Designing a minibinder against a CheY-like chemotaxis protein

A methionine on one of the target's helices lies at the heart of this site, its flexible, oily side chain flanked by other nonpolar residues and by lysines. The target is a CheY-like chemotaxis protein from Bacteroidota, and the binder is a helical protein of 84 residues. All structures and binding outcomes here come from computation, not experiment.

Target sequence: MQQHVFIIDDDPIFRLMSKKMISNLAVPKLSIIECEDGQIGIEQLSKLRASKDNVVILLDINMPILDGWNFLEELEKQHRFDLQQVTVCMVTSSTDDSDVHKAKKYKLVKKFVHKPLHIDDLKSLLG

Starting binder: QSELEELVNAGKIVEKRFEKADVPSKKQLVEFMEILNNLIYDLRKKEQTEEVKREIKKNKKKKEYLKRRKEEADREERRRRGLQ

Modelled complex:
């Protein structure tokens, strides 16, 4: 089973930490794609052919150019992915409870995590 | 730049963020530091294990070399003694 993990976050420290934690899980047939903003995230997702591969997205809210909410809106425009194969975990430094409630309105969002991301969060997403 | 250097440098950046942060952010940054320290520890442990494996392989090659040199010397002694 091929699986893709997108790390969409403008913080290079968070991306580095996330990548290393994911690598330590030794998940077979896993690729990791780092994106520093939502626009790059959309562009990289568009490059995947119409496949049955599972896609897990670690998505920050506050990013320049295309933020996490606008990224979700763009993703729902039905690009070339079967959305049943896409799972989003929102990961944020925000303590604003309104963001948690807003995230619940998006079917693709399976999980909402306040930073930091812990290994147990990753295990639940990549199992 | 090595994987360990990347993690150590990330730690320095997180420490600088901690010094300037408000209280809620400081709590999150301590958790960042703990995770980062665990990643660094795991990597150092892994590198030490690989270093030990390399030493074992090097010692094995040295033993094989010395064995061949002893065999050569034994053949020369038999030839000298048994000039037949």
């Amino acid at each position: 089973m091929q699986q893709h993990v997108f790390i969409i976050d403008d913080d290079p420290i968070f991306r580095l930490m996330s990548k290393k934690m994911i690598s330590n899980l030794a998940v077979p047939k896993l690729s990791i794609i780092e994106c520093e903003d939502g626009q790059i995230g959309i562009e990289q997702l568009s490059k995947l052919r119409a496949s049955k591969d599972n896609v897990v997205i670690l998505l920050d809210i506050n990013m320049p150019i295309l933020d996490g909410w606008n990224f979700l809106e763009e993703l729902e425009k039905q690009h070339r992915f079967d959305l049943q194969q896409v799972t989003v975990c929102m990961v944020t430094s925000s303590t604003d409870d309104s963001d948690v409630h807003k995230a619940k309105k998006y079917k693709l969002v399976k999980k909402f995590v306040h930073k930091p991301l812990h290994i147990d969060d990753l295990k639940s997403l990549l199992g | 730049q090595s994987e360990l250097e990347e993690l150590v440098n990330a730690g320095k950046i997180v420490e600088k963020r901690f010094e300037k942060a408000d209280v809620p952010s400081k709590k999150q940054l301590v958790e960042f530091m703990e995770i980062l320290n665990n990643l660094i520890y795991d990597l150092r442990k892994k590198e030490q294990t690989e270093e030990v494996k390399r030493e074992i392989k090097k010692n094995k090659k040295k033993k094989e070399y010395l064995k061949r040199r002893k065999e050569e010397a034994d053949r020369e002694e038999r030839r000298r003694r048994g000039l037949q």

The methionine is the target's Met17. The binder's first helix lies along the target's Ile13, Leu16 and Lys20 and reaches Asp11. Its second helix covers Met17, Met21 and a target loop carrying Lys115 and Pro116. Each round mutates the best design so far and is compared with it. Mutated residues are always the binder's.

Round 1 puts tyrosine in place of Arg17, which forms a salt bridge with the target's Asp11 and rests on its Ile13, and glycine in place of Glu31, which lies against the target's Pro116. The variant is a much poorer predicted binder, with no reliable placement on the target. Losing the charge pair could be responsible, as could putting flexible glycine in a helix.

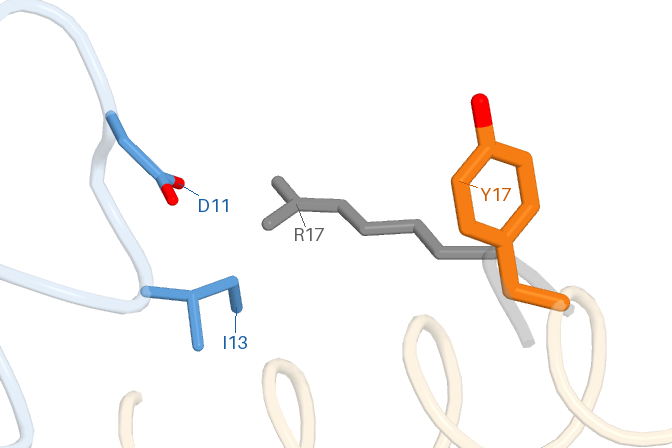
Tyrosine in place of Arg17, overlaid on the earlier pose near the target's Asp11 and Ile13, with the old side chain gray, the new one orange and target residues blue. Each close-up shows one of several predicted models, with close polar atoms joined by dashes; some don't hold up in repeat predictions, and the text doesn't count them.

Round 2 tries alanine in place of Gln28, asparagine in place of Glu31 and valine in place of Ile35. The glutamine hydrogen-bonds to the backbone of the target's Lys115, the glutamate touches Pro116, and the isoleucine covers Met17 and Pro116. A far poorer predicted binder results, its position uncertain. All three side chains get shorter, which may leave the second helix too little to grip with.

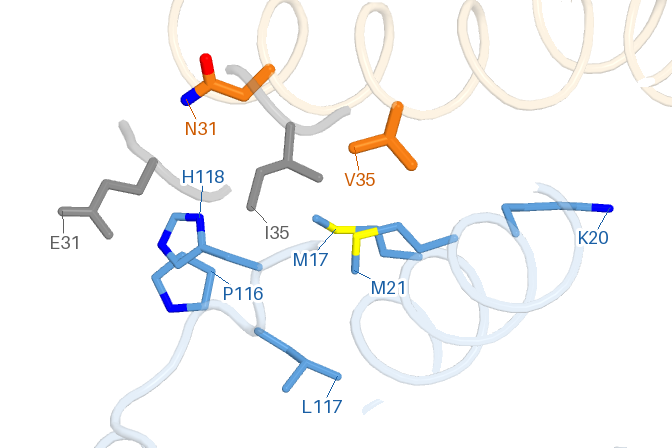
Valine in place of Ile35 and asparagine in place of Glu31, overlaid on the earlier pose near the target's Met17, Met21 and Pro116.

Round 3 has glutamate in place of Phe32, whose ring sits against the target's Met17, Lys115 and Pro116. This is a much better predicted binder and becomes the best design so far. Glu32 keeps only the Met17 contact, while the binder's Gln28 loses its backbone hydrogen bond and its Leu39 leaves Met17. Lost contacts hardly explain a gain. Perhaps an acid suits the neighborhood of the positive Lys115, although no salt bridge appears.

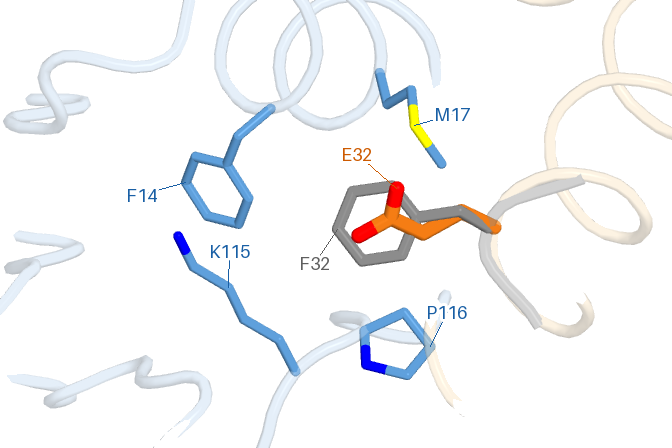
Glutamate in place of Phe32, with the target's Phe14, Met17, Lys115 and Pro116.

In round 4, proline goes in place of Glu3, which lies against the target's Lys20 and pairs with its charge. Serine goes in place of Gln28, which now hydrogen-bonds to the target's Ser93 and leans on Lys115. The design is a much poorer predicted binder and has no dependable pose. Proline cannot form the salt bridge, and serine may be too short to reach Ser93.

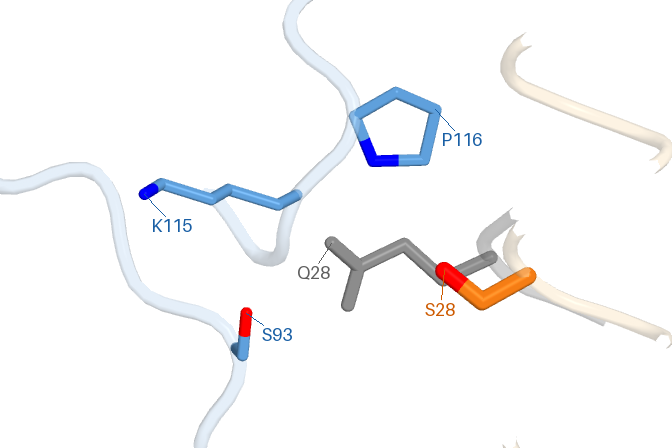
Serine in place of Gln28, overlaid on the earlier pose near the target's Ser93, Lys115 and Pro116.

Round 5 sets lysine in place of Glu6, which touches the target's Leu16 and bridges to Lys20, and aspartate in place of Glu32, which rests on Met17. Together they make a poorer predicted binder. Both nonpolar contacts survive, but the salt bridge is gone. Facing lysine with lysine is a plausible cost, though the shorter acid may contribute.

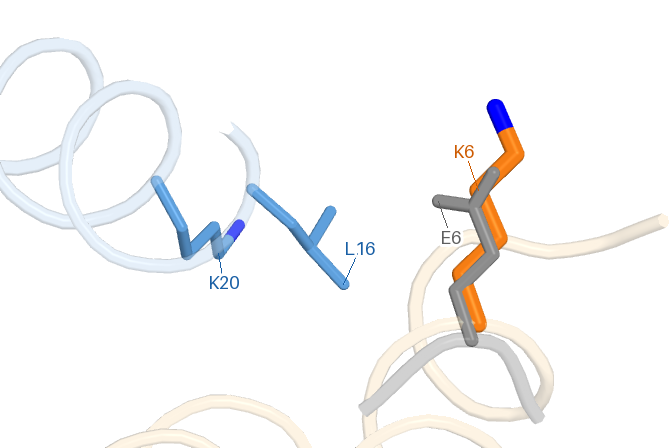
Lysine in place of Glu6, with the target's Leu16 and Lys20.

Round 6 uses lysine in place of Arg17, the partner of the target's Asp11 and Ile13, and methionine in place of Gln28, beside Ser93 and Lys115. The outcome is a far poorer predicted binder. Lys17 only grazes those partners, and Met28 keeps the Lys115 contact without the hydrogen bond. The binder's Val14 newly meets the target's Ile13. Arginine's reach and glutamine's amide may both matter.

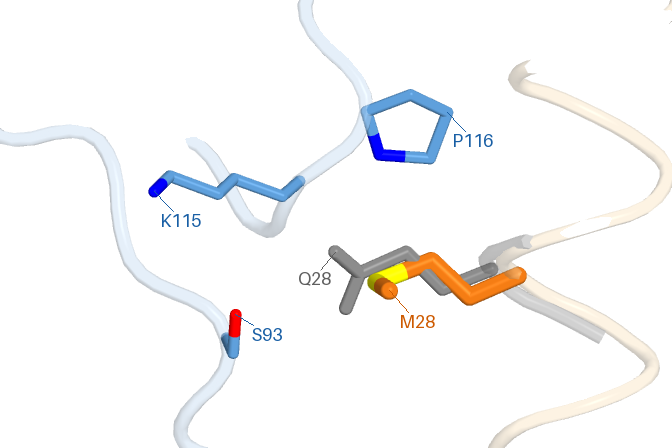
Methionine in place of Gln28, with the target's Ser93, Lys115 and Pro116.

Round 7 brings arginine in place of Glu32, over the target's Met17, and phenylalanine in place of Leu39, on Lys20 and Met21. This too is a much poorer predicted binder. Arg32 gains a salt bridge to Asp11 but comes close to the like charge of Lys115, and Phe39 adds a Met17 contact. The binder's Ala10 now meets the target's Ile13, but its Arg17 leaves that residue and its Glu6 loses Lys20. Repulsion or crowding probably outweighs the new contacts.

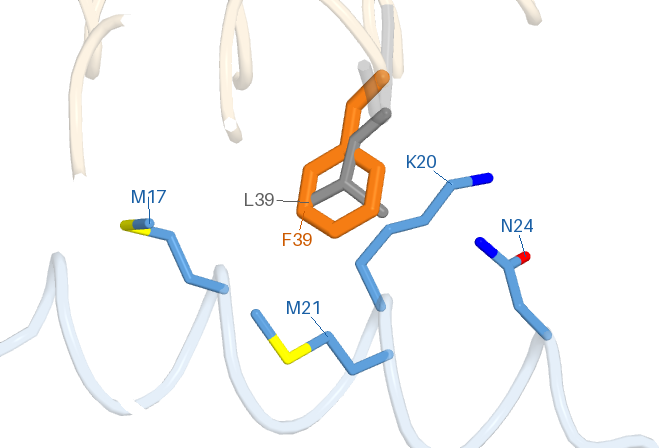
Phenylalanine in place of Leu39, with the target's Met17, Lys20, Met21 and Asn24.

Round 8 combines aspartate in place of Glu3, a partner of the target's Lys20, with arginine in place of Lys58 and tyrosine in place of Lys63. Both replaced lysines are on the third helix and have no lasting target contact. The combination is a far poorer predicted binder, with no settled pose. This round alone cannot say which mutation is responsible.

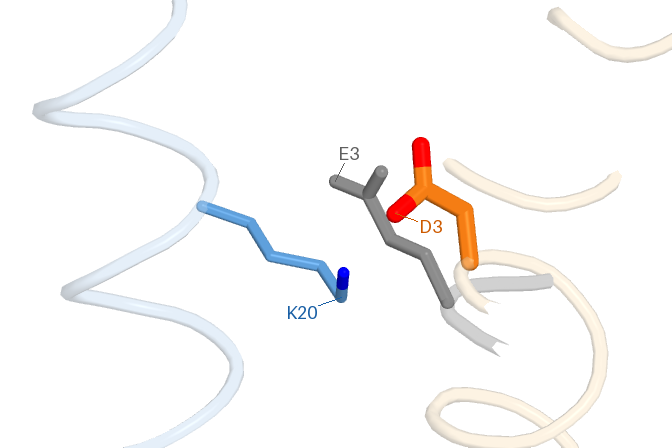
Aspartate in place of Glu3, with the target's Lys20.

Round 9 tests tyrosine in place of Lys63 by itself, away from the interface. Again the design is a much poorer predicted binder that cannot be placed reliably. This mutation could therefore account for round 8. Contacts offer no explanation, though an effect on the binder's fold is possible.

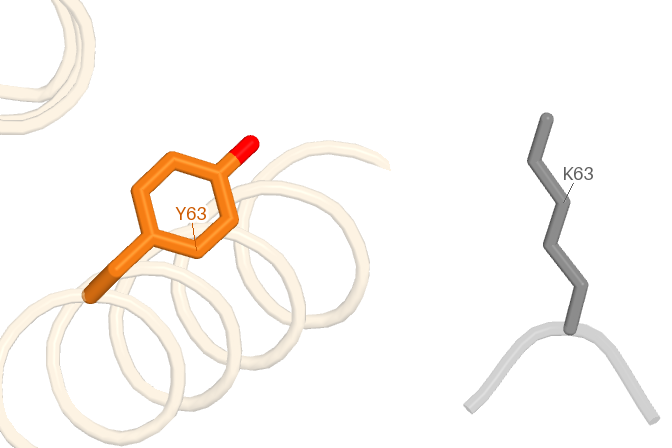
Tyrosine in place of Lys63, overlaid on the earlier pose, with no target residue close enough to draw.

Round 10 puts valine in place of the binder's Ile13 and leucine in place of both Arg17 and Glu31. The first two touch the target's Ile13, with the arginine also bridging to Asp11, and the third touches Pro116. The result is a much poorer predicted binder of uncertain pose. Leucine cannot pair with Asp11, which may be part of the reason.

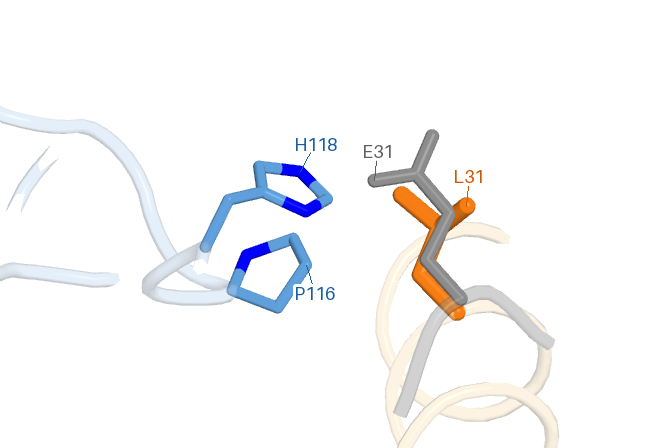
Leucine in place of Glu31, with the target's Pro116 and His118.

Round 11 has histidine in place of Asn59, a third-helix residue with no regular target contact. It yields a far poorer predicted binder, again without a trustworthy pose. Nothing at the interface accounts for this.

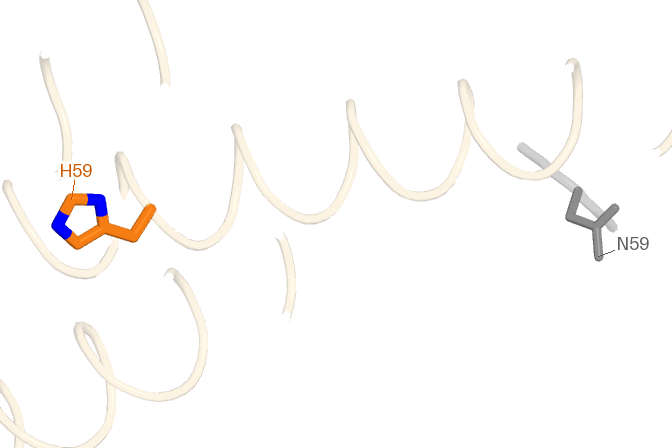
Histidine in place of Asn59, overlaid on the earlier pose, with no target residue close enough to draw.

Round 12 introduces lysine in place of Ser25 on the second helix, with asparagine in place of Tyr65 and tyrosine in place of Lys70 on the third. None of the old residues consistently touches the target. The variant is a better predicted binder, and all three mutations are carried forward. Lys25 just brushes the target's Ser93, and the other two stay clear. The binder's Asp42 gains a hydrogen bond to the target's Asn24, while its Leu7 leaves Leu16. A small shift in seating may help, but no single mutation can be credited.

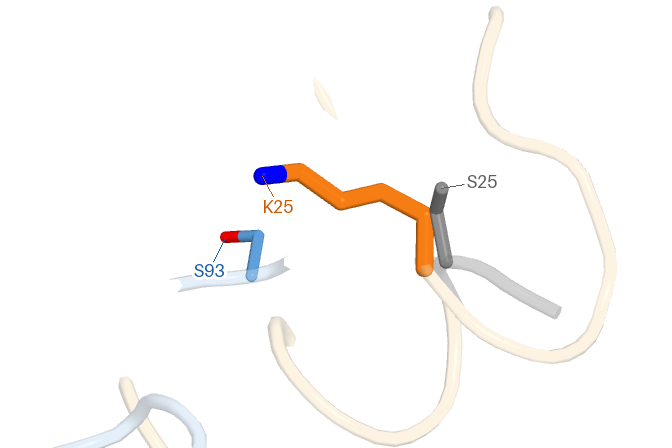
Lysine in place of Ser25, with the target's Ser93.

Round 13 tries methionine in place of Ala10, which skims the target's Ile13 and Leu16. It adds threonine in place of Arg17, the partner of Asp11, and leucine in place of Glu31, beside Pro116. A much poorer predicted binder emerges, with no convincing pose. The lost salt bridge is again a suspect, along with crowding by methionine.

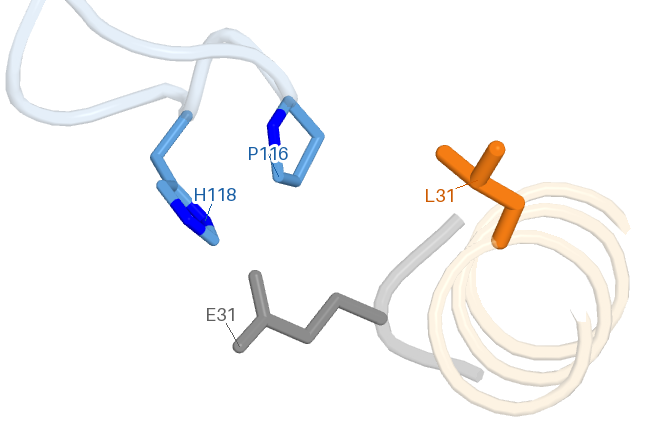
Leucine in place of Glu31, overlaid on the earlier pose near the target's Pro116 and His118.

Round 14 places asparagine in place of Glu32, on the target's Met17. This single change gives a poorer predicted binder. Asn32 still touches Met17, and the binder's Gln28 moves its hydrogen bond to the backbone of the target's Ser93. Asparagine is shorter and neutral, so glutamate's length, charge or both seem useful.

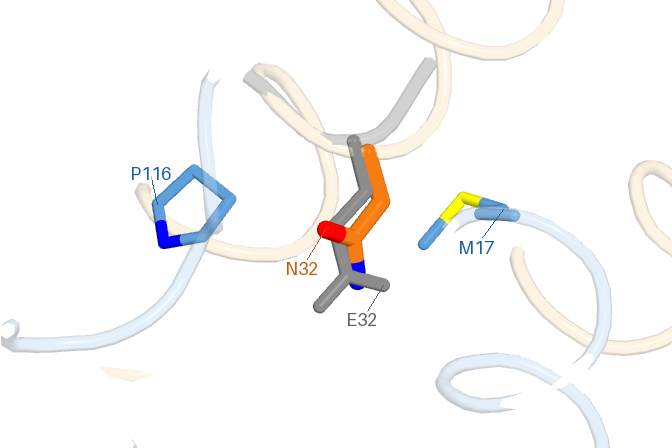
Asparagine in place of Glu32, with the target's Met17 and Pro116.

Round 15 pairs aspartate in place of Glu3, next to the target's Lys20, with asparagine in place of Gln48, a loop residue off the interface. The pair makes a better predicted binder, and both are kept. Asp3 holds the salt bridge without lying against the lysine, and Asn48 stays away from the target. The contacts do not explain the gain, but they suggest that a shorter acid suffices here.

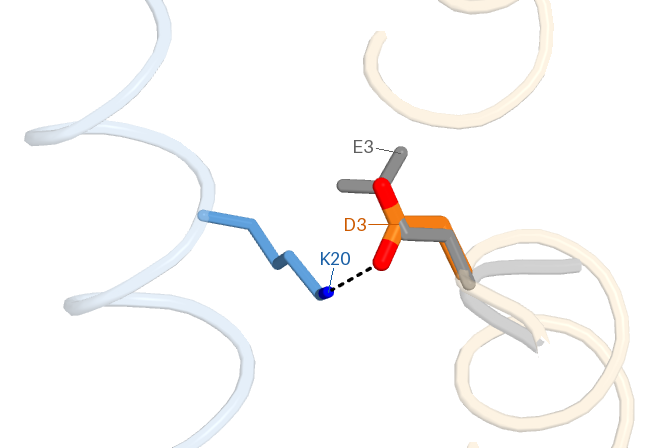
Aspartate in place of Glu3, with the target's Lys20.

Round 16 puts tryptophan in place of Gln28, by the target's Ser93 and Lys115, and phenylalanine in place of Glu32, on Met17. The design is a far poorer predicted binder. Trp28 lies against both of its neighbors but makes no hydrogen bond, and Phe32 spreads over the target's Ile13, Met17 and Pro116. As in round 3, a ring at position 32 touches more yet accompanies the poorer prediction, though tryptophan may share the blame.

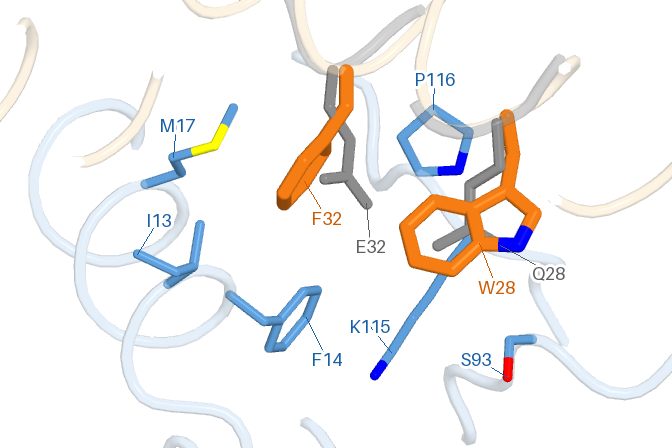
Phenylalanine in place of Glu32 and tryptophan in place of Gln28, with target residues including Met17, Ser93, Lys115 and Pro116.

Round 17 has serine in place of the binder's Ile13, isoleucine in place of Val14 and histidine in place of Arg17. All three old residues touch the target's Ile13, the valine only lightly, and the arginine also pairs with Asp11. This is a much poorer predicted binder. It adopts a different pose in which none of the new residues keeps hold of the target, suggesting that this patch anchors the first helix.

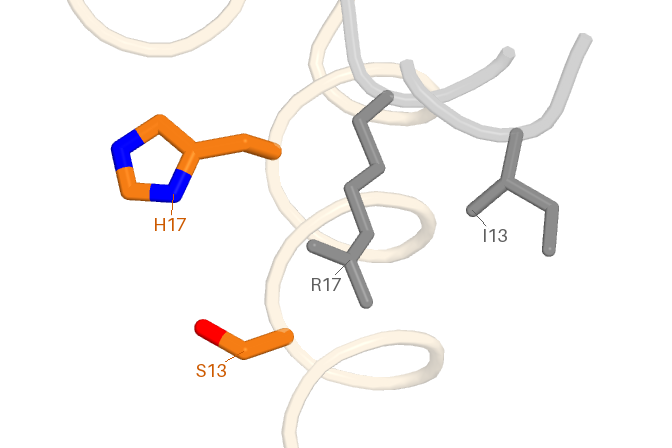
Histidine in place of Arg17 and serine in place of Ile13, with the old binder overlaid on the new pose and no target residue close enough to draw.

The best design overall comes from round 15 and carries Asp3, Lys25, Glu32, Asn48, Asn65 and Tyr70. It is a much better predicted binder than the starting design, and its interface is modelled with confidence.

Final binder: QSDLEELVNAGKIVEKRFEKADVPKKKQLVEEMEILNNLIYDLRKKENTEEVKREIKKNKKKKENLKRRYEEADREERRRRGLQ

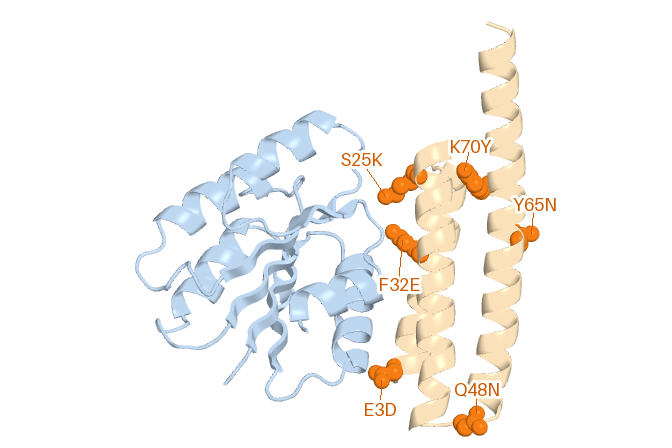
The final complex, with the target pale blue, the binder pale orange and side chains that differ from the start as orange spheres.

On the binder's first helix, the predictions favor acids at positions 3 and 6 facing the target's Lys20, isoleucine at 13 against the target's Ile13, and arginine at 17 reaching Asp11. Every replacement of that arginine fares badly, although always alongside other mutations.

On the second helix, they favor a nonpolar core of Ile35, Leu36 and Leu39 over the target's Met17 and Met21, with Ile35 also reaching Pro116 and His118. Around it the binder presents polar side chains: Gln28 to the target's Ser93, Glu31 to Pro116 and Asp42 to Asn24. The clearest preference is for glutamate at 32, which beats both phenylalanine and asparagine in single comparisons.

The predictions discourage positive charges facing the target's lysines, and rings added at 28, 32 or 39 merely to gain contact. They also advise care on the third helix, where tyrosine at 63 or histidine at 59 is enough to unsettle the modelled complex from outside the interface.